Design review: a nanobody against a Methanomicrobiales plasmid stabilization system protein

The target is a plasmid stabilization system protein from Methanomicrobiales. The site is largely helical, running from basic Arg16, Lys20 and Lys21 to acidic Asp28, Glu31 and Asp35, with nonpolar Ile15, Val23 and Leu27 among them.

Target sequence: MPYEILIPRHVERQIRKIPKKTVSRILDDLEGFADCPDYQRYDVRRIVGSPKTAPRYRMRSGNYRVIFFILHDRLVIEVISIRRKKTGMEY

The binder is a 119-residue nanobody (VHH) that meets the site with all three CDR loops. Its residues are numbered sequentially along the chain, not by an antibody scheme.

Starting binder sequence: EVQLQESGGGLVQAGGSLRLSCAASGRGINSYNIGWFRQAPGKEREFVAEIVLLLGDTYYADSVKGRFTISRDNAKNTVYLQMNSLKPEDTAVYYCAAKRYSARVYRYWGQGTQVTVSS

Backbone model:
Amino acid sequence: MPYEILIPRHVERQIRKIPKKTVSRILDDLEGFADCPDYQRYDVRRIVGSPKTAPRYRMRSGNYRVIFFILHDRLVIEVISIRRKKTGMEY
Amino acid sequence: EVQLQESGGGLVQAGGSLRLSCAASGRGINSYNIGWFRQAPGKEREFVAEIVLLLGDTYYADSVKGRFTISRDNAKNTVYLQMNSLKPEDTAVYYCAAKRYSARVYRYWGQGTQVTVSS
């Protein structure tokens, strides 16, 4: 049963600042995870220190990180932010 | 992959109105742009309107601006083309098409629906 992806308005504003090809790649990865959640395959990890009642997850897609909630009761992945890795720093 | 099904075509008198529907199905439909194209007999297929589902932006050919409106029903993954003030030159087969947000060309096409505007 696939998850629906919810993109709030503040994330839409972030998307407008990202190159279209990069956005399409990010959405491919996020949609793949939403269809069949495989944390290892899609490089998804729970963010350390996030509350147990509202855990946050991070997916890496190229030079970008997608931060989101997984709302299991509604089958929704709610995007919180899409951020580029800092310039000049490869960790 | 995306599947598209048009409906709502028909015969209408000049000055009349008609609403076309494009039912979209497939994975990740919100990451696509949905467009309407038309092709009159003996002419090349031409762009009519587009909606960027991801962001809600809409675009129109000059020949239809002010007369046609593209919109979506979020609950049903359906895109509409409301056609007002129809003219005989709007007579064509209308196609719903989809492309990925970043793509330059429309890859997925419906079967088409005939719109005939009588004078």

Every structure and binding outcome here is a computational prediction, not a measurement. Each design is made from, and compared with, the current lead, which at first is the starting binder.

Design 1. With Y101E in CDR3, the binder is predicted to rank far below the current lead. The binder's Tyr101 rests against target Lys20 and Val23, whereas the glutamate version finds no reliable binding position. A negative charge might seem to suit a nearby lysine, but the ring's broad nonpolar surface probably matters more.

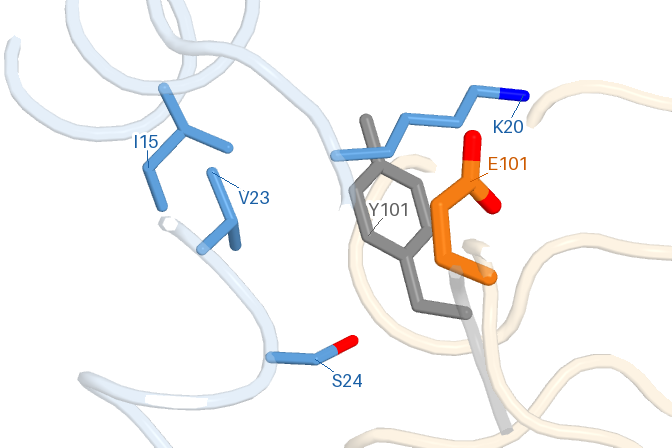
Y101E overlaid on the earlier pose near target Lys20 and Val23, with the old side chain gray, the new one orange and target residues blue. The close-ups each come from a single predicted structure, whose polar contacts are dashed; the discussion ignores those that don't recur across predictions.

Design 2. Combining G28R in CDR1 with R100W in CDR3 gives a form predicted to perform much worse than the current lead. In the lead, binder Gly28 only grazes target Glu31, while binder Arg100 forms a salt bridge with target Asp28 and a hydrogen bond to the Ser24 backbone. The variant cannot be placed with confidence. Tryptophan cannot replace that salt bridge, which is a plausible cause, but this design does not separate the substitutions.

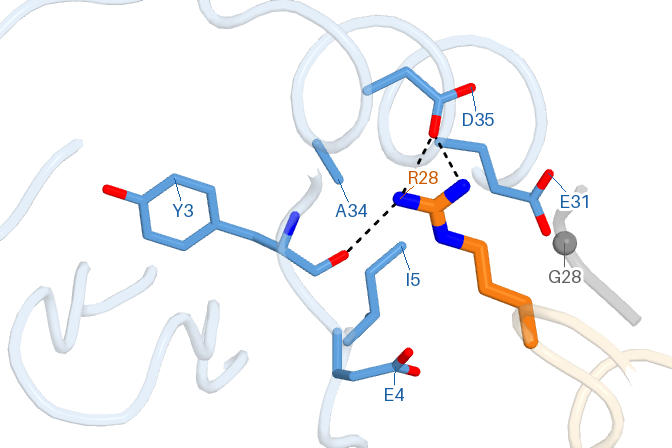
G28R with target Tyr3, Glu31 and Asp35.

Design 3. According to the model, S31N in CDR1 likely enhances binding. The binder's Ser31 lies against target Leu27 and hydrogen bonds to Glu31. Asparagine gives up that bond but keeps the Leu27 contact, and it hydrogen bonds to target Asp28 and to both the side chain and backbone of Ser24. Its amide, both donor and acceptor, appears to suit this polar stretch of helix. This design becomes the current lead.

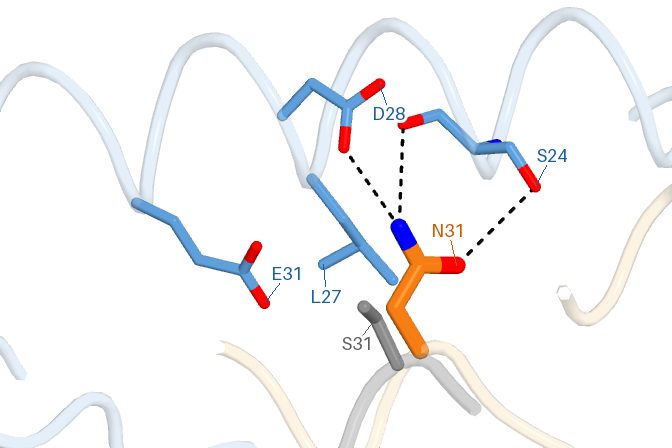
S31N with target Ser24, Leu27, Asp28 and Glu31.

Design 4. For D57V in CDR2, predicted affinity is sharply down. The binder's Asp57 forms a salt bridge with target Arg16, and with valine no dependable complex emerges. Valine is similar in size but offers the arginine neither a charge nor a hydrogen bond acceptor, suggesting that the pairing helps anchor CDR2.

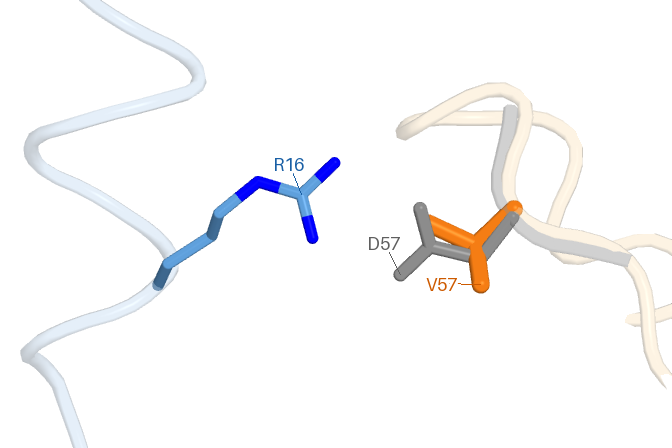
D57V overlaid on the earlier pose beside target Arg16.

Design 5. In the D57K variant, the modelled bond with the target is far weaker than in the current lead. The same salt bridge to target Arg16 is removed, and again the binder has no convincing position. Lysine could add repulsion, but since neutral valine also fares badly, losing the acid is the simplest explanation for both.

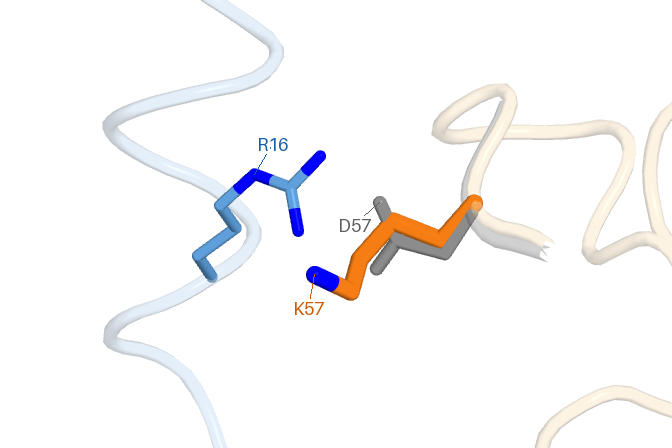
D57K overlaid on the earlier pose beside target Arg16.

Design 6. Pairing L54R in CDR2 with S102R in CDR3 brings a steep decline in predicted affinity. In the lead, binder Leu54 sits on target Ile15 and Leu27. Binder Ser102 nestles against target Lys20 and Lys21 and hydrogen bonds to Ser24 through both backbone and side chain. The variant's placement is uncertain. One arginine would bring charge to a nonpolar patch and the other would approach two lysines, so either could be responsible.

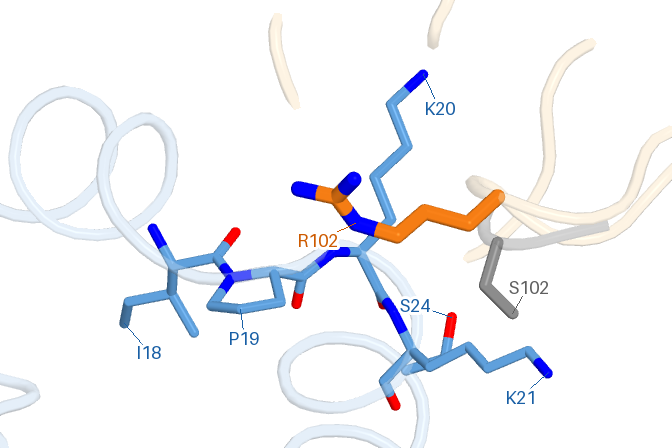
S102R overlaid on the earlier pose near target Lys20, Lys21 and Ser24.

Design 7. With Y101A, the binder likely ranks far below the current lead. Alanine removes the ring that covers target Lys20 and Val23, and no trustworthy pose remains. Because this substitution adds neither charge nor bulk, it suggests that losing the tyrosine side chain is enough to explain Design 1 as well.

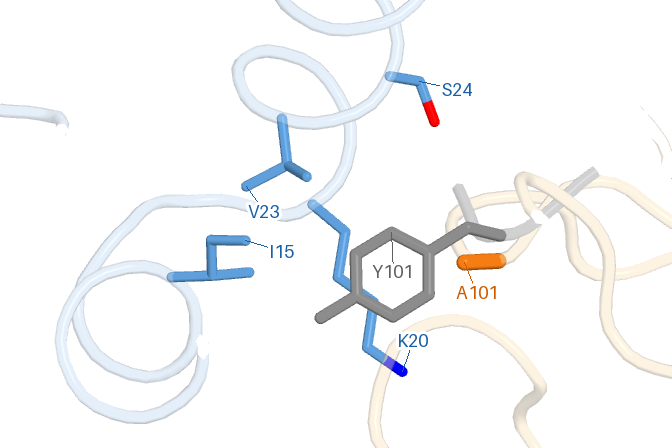
Y101A overlaid on the earlier pose near target Ile15, Lys20 and Val23.

Design 8. Against the target, the S102I form is expected to perform worse than the current lead. Isoleucine still touches target Lys20 and Lys21 and also leans on Ser24, but both of serine's hydrogen bonds to Ser24 disappear. It has no hydroxyl, and its branched bulk may hold the binder's backbone away from the helix. Nonpolar contact seems a poor exchange here.

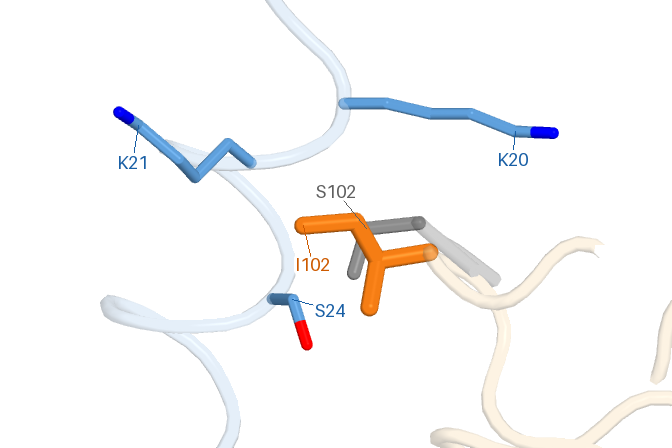
S102I with target Lys20, Lys21 and Ser24.

Design 9. The model indicates that N31M likely diminishes binding. The binder's Asn31 hydrogen bonds to target Ser24 and Asp28, whereas methionine lies against target Ile5, Leu27 and Glu31 without such bonds. Elsewhere, binder Arg27 gains a hydrogen bond to the target's Tyr3 backbone and a salt bridge with Glu4, and binder Arg100 gains a salt bridge with target Glu31. These additions evidently do not compensate, perhaps because a long nonpolar side chain fits poorly at this position.

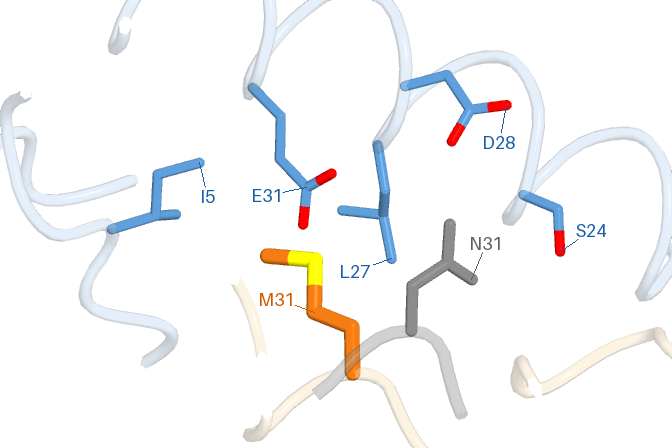
N31M with target Ile5, Ser24, Leu27, Asp28 and Glu31.

Design 10. With G28R in CDR1 and R104K in CDR3, predicted affinity is up. Where glycine hardly reaches target Glu31, binder Arg28 lies along it, forms a salt bridge with Asp35 and hydrogen bonds to the Tyr3 backbone. Binder position 104 makes no lasting target contact as either arginine or lysine. Meanwhile, binder Asn31 trades its bonds to target Ser24 and Asp28 for one to Glu31. The contacts point toward Arg28, though the substitutions are not separated here. Its presence in this design also makes R100W the likelier problem in Design 2. Both substitutions carry forward in the current lead.

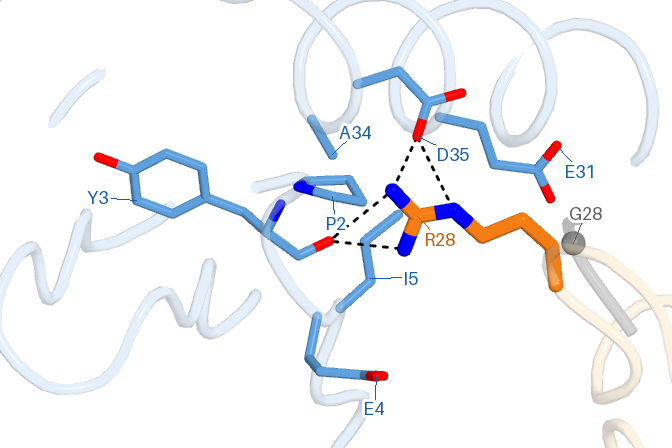
G28R with target Tyr3, Ile5, Glu31 and Asp35.

Design 11. In the L55Y variant, altered in CDR2, binding is predicted to be much weaker than in the current lead. The binder's Leu55 fits against target Glu12, Ile15 and Arg16, and it makes a backbone hydrogen bond with Arg16. With tyrosine, the model settles on no credible arrangement. The larger, rigid ring may not fit the space that leucine occupies.

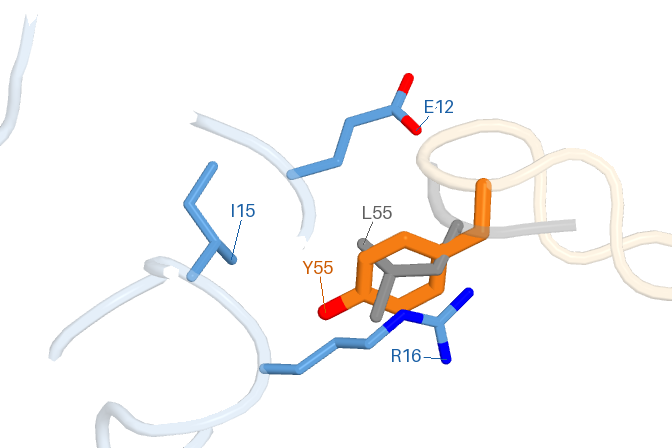
L55Y with target Glu12, Ile15 and Arg16.

Design 12. N31G yields a predicted improvement in affinity over the current lead. By now, binder Asn31 rests on target Leu27 and hydrogen bonds to Glu31, while glycine merely brushes Leu27. These lost contacts do not explain the gain. With binder Arg28 present, removing the side chain may relieve crowding or let CDR1 adjust. In the resulting model, Arg28 also reaches target Ile5, and binder Arg100 pairs with both target Asp28 and Glu31. This design becomes the current lead.

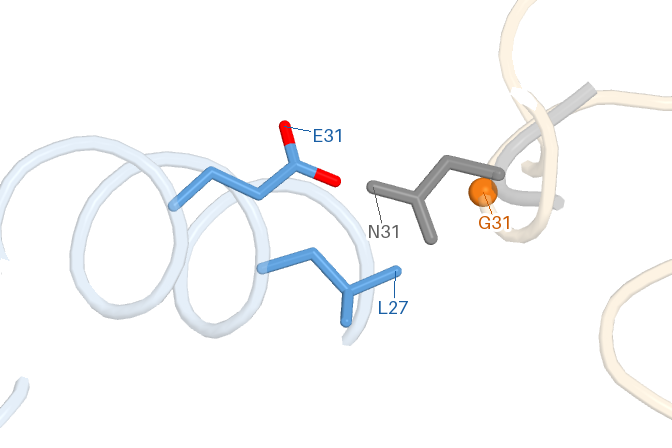
N31G with target Leu27 and Glu31.

Design 13. With R28G, the binder is predicted to rank below the current lead. The reversion removes the salt bridge to target Asp35, the hydrogen bond to the Tyr3 backbone and the packing against Ile5, leaving only a faint touch on Glu31. Binder Arg100 also loses its salt bridge to target Glu31, although it regains a hydrogen bond to the Ser24 backbone. Since binder Lys104 stays in place, this design isolates a contribution from Arg28, whose length and charge appear to suit the acidic end of the site.

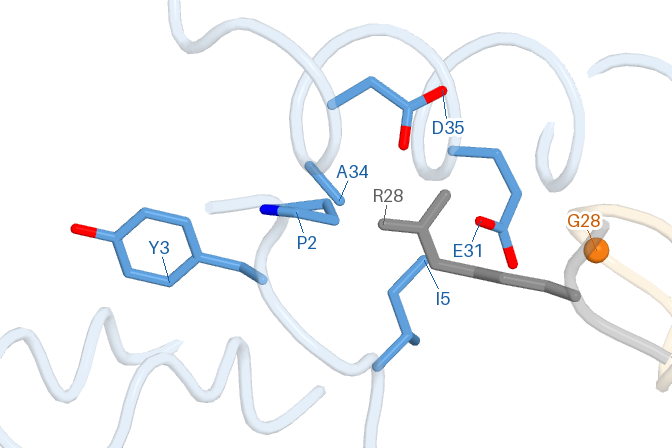
R28G with target Tyr3, Ile5, Glu31 and Asp35.

Design 14. The R100S form is expected to perform far worse than the current lead. The binder's Arg100 makes salt bridges to target Asp28 and Glu31, while the short, neutral serine keeps no consistent contact with the target. Binder Arg28 also stops packing against target Glu31. A long, positive side chain at position 100 therefore seems central to engaging the acidic patch, in keeping with Design 2.

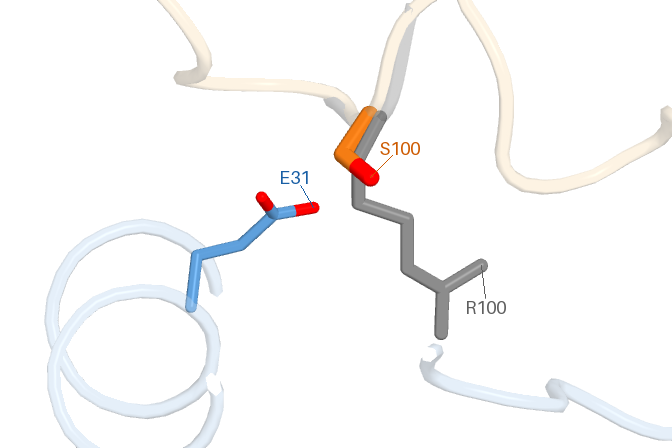
R100S beside target Glu31, with the old binder overlaid on the new pose.

Design 15. In the model, S102K likely diminishes binding severely. The binder's Ser102 sits close to target Lys20 and Lys21 while hydrogen bonding to Ser24, and the lysine version has no well-defined pose. Like isoleucine, lysine replaces a small hydroxyl-bearing side chain with a larger one. It also sets a positive charge beside two others, which may explain why it fares worse still.

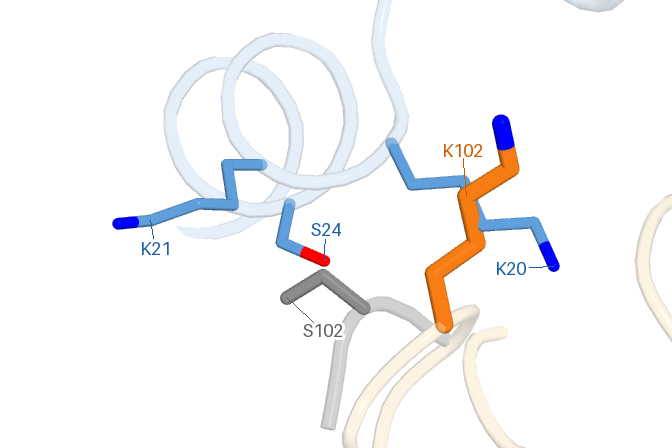
S102K overlaid on the earlier pose near target Lys20, Lys21 and Ser24.

Design 16. For Y101V, computed affinity falls steeply. Tyrosine's packing on target Lys20 and Val23 gives way to a complex that cannot be modelled reliably. Valine is nonpolar, but it is short and branches next to the backbone. Taken with glutamate and alanine, it suggests that this position needs the reach and flat face of a ring.

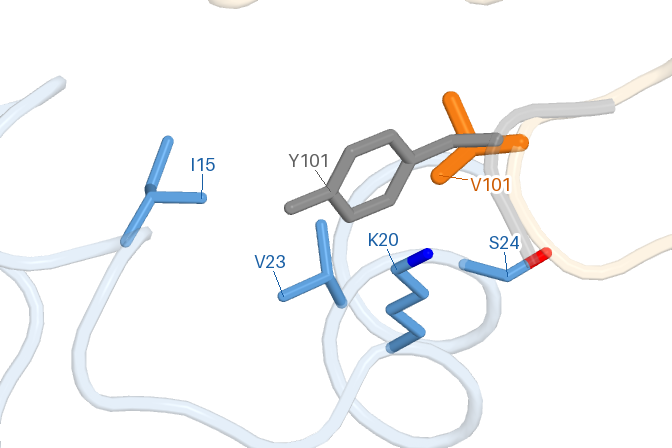
Y101V with target Ile15, Lys20 and Val23.

Design 17. In the variant carrying R28S and Y101F, the predicted bond with the target is far weaker than in the current lead. Binder Ser28 loses arginine's contacts with target Tyr3, Ile5, Glu31 and Asp35 and only skims Glu4. Binder Phe101 still packs against target Lys20 and Val23, as tyrosine does. The visible losses are at position 28, yet removing that arginine in Design 13 costs less. Serine itself or the missing tyrosine hydroxyl could add to the penalty, so phenylalanine cannot be assumed harmless.

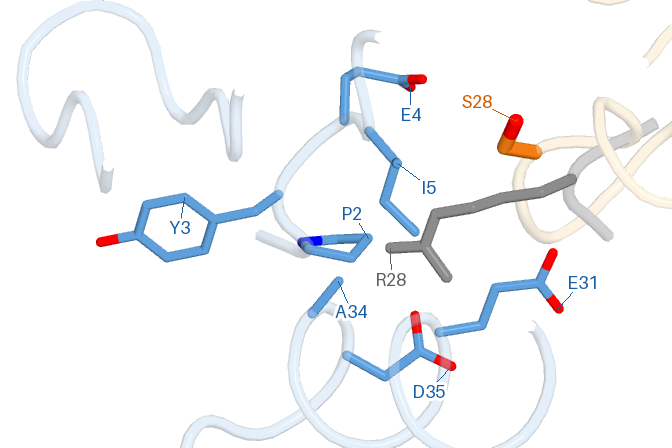
R28S with target Tyr3, Glu4, Ile5, Glu31 and Asp35.

Design 18. L55I produces a large decline in predicted affinity. Isoleucine keeps leucine's contacts with target Glu12, Ile15 and Arg16, including the backbone hydrogen bond, and binder Tyr101 gains a contact with target Ile15. The contacts do not account for the drop. Together with the tyrosine result, it suggests that binder position 55 is sensitive to exact shape, even to moving a branch one carbon nearer the backbone.

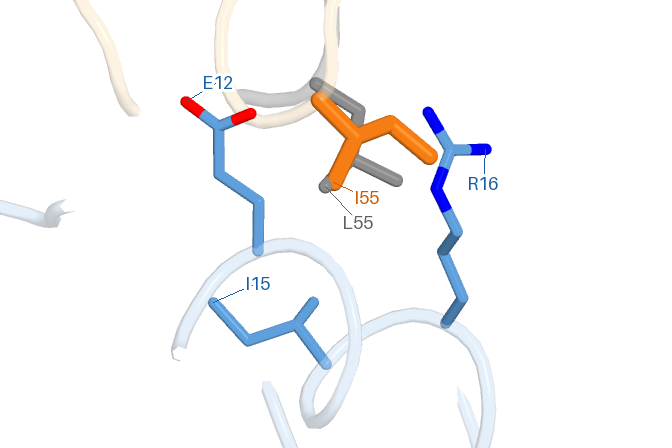
L55I with target Glu12, Ile15 and Arg16.

The best binder overall is Design 12, which differs from the start by G28R, S31G and R104K. It is predicted to bind far better than the starting binder, and its interface is modelled with confidence.

Final binder sequence: EVQLQESGGGLVQAGGSLRLSCAASGRRINGYNIGWFRQAPGKEREFVAEIVLLLGDTYYADSVKGRFTISRDNAKNTVYLQMNSLKPEDTAVYYCAAKRYSAKVYRYWGQGTQVTVSS

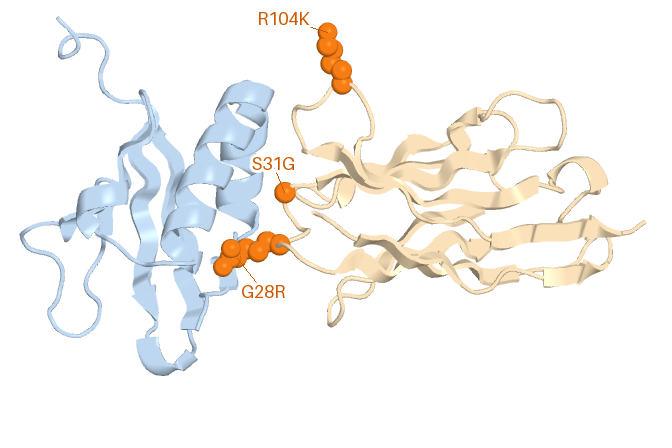
The whole final complex, with the target pale blue, the binder pale orange and the side chains that differ from the start as orange spheres.

For this target, the predictions favor a binder that matches the charge at each end of the site and fits closely between them. At the acidic end, they favor arginine at binder position 100, pairing with target Asp28 and Glu31, and arginine at position 28, reaching target Asp35 and the Tyr3 backbone. At the basic end, they favor aspartate at position 57, opposite target Arg16.

The favored packing comes from binder Leu55 against target Glu12, Ile15 and Arg16, and from binder Tyr101 across target Lys20 and Val23. Binder Leu54 covers target Ile15 and Leu27, though it is never varied alone. Binder position 102 does best with a small, polar serine that hydrogen bonds to target Ser24. At binder position 31, glycine is preferred to asparagine once Arg28 is present, and nothing establishes a separate benefit from Lys104.

The predictions argue against removing the binder's charges at 28, 57 or 100, replacing the ring at 101, or reshaping Leu55. They also disfavor a long nonpolar side chain at 31, and bulk or positive charge at 102.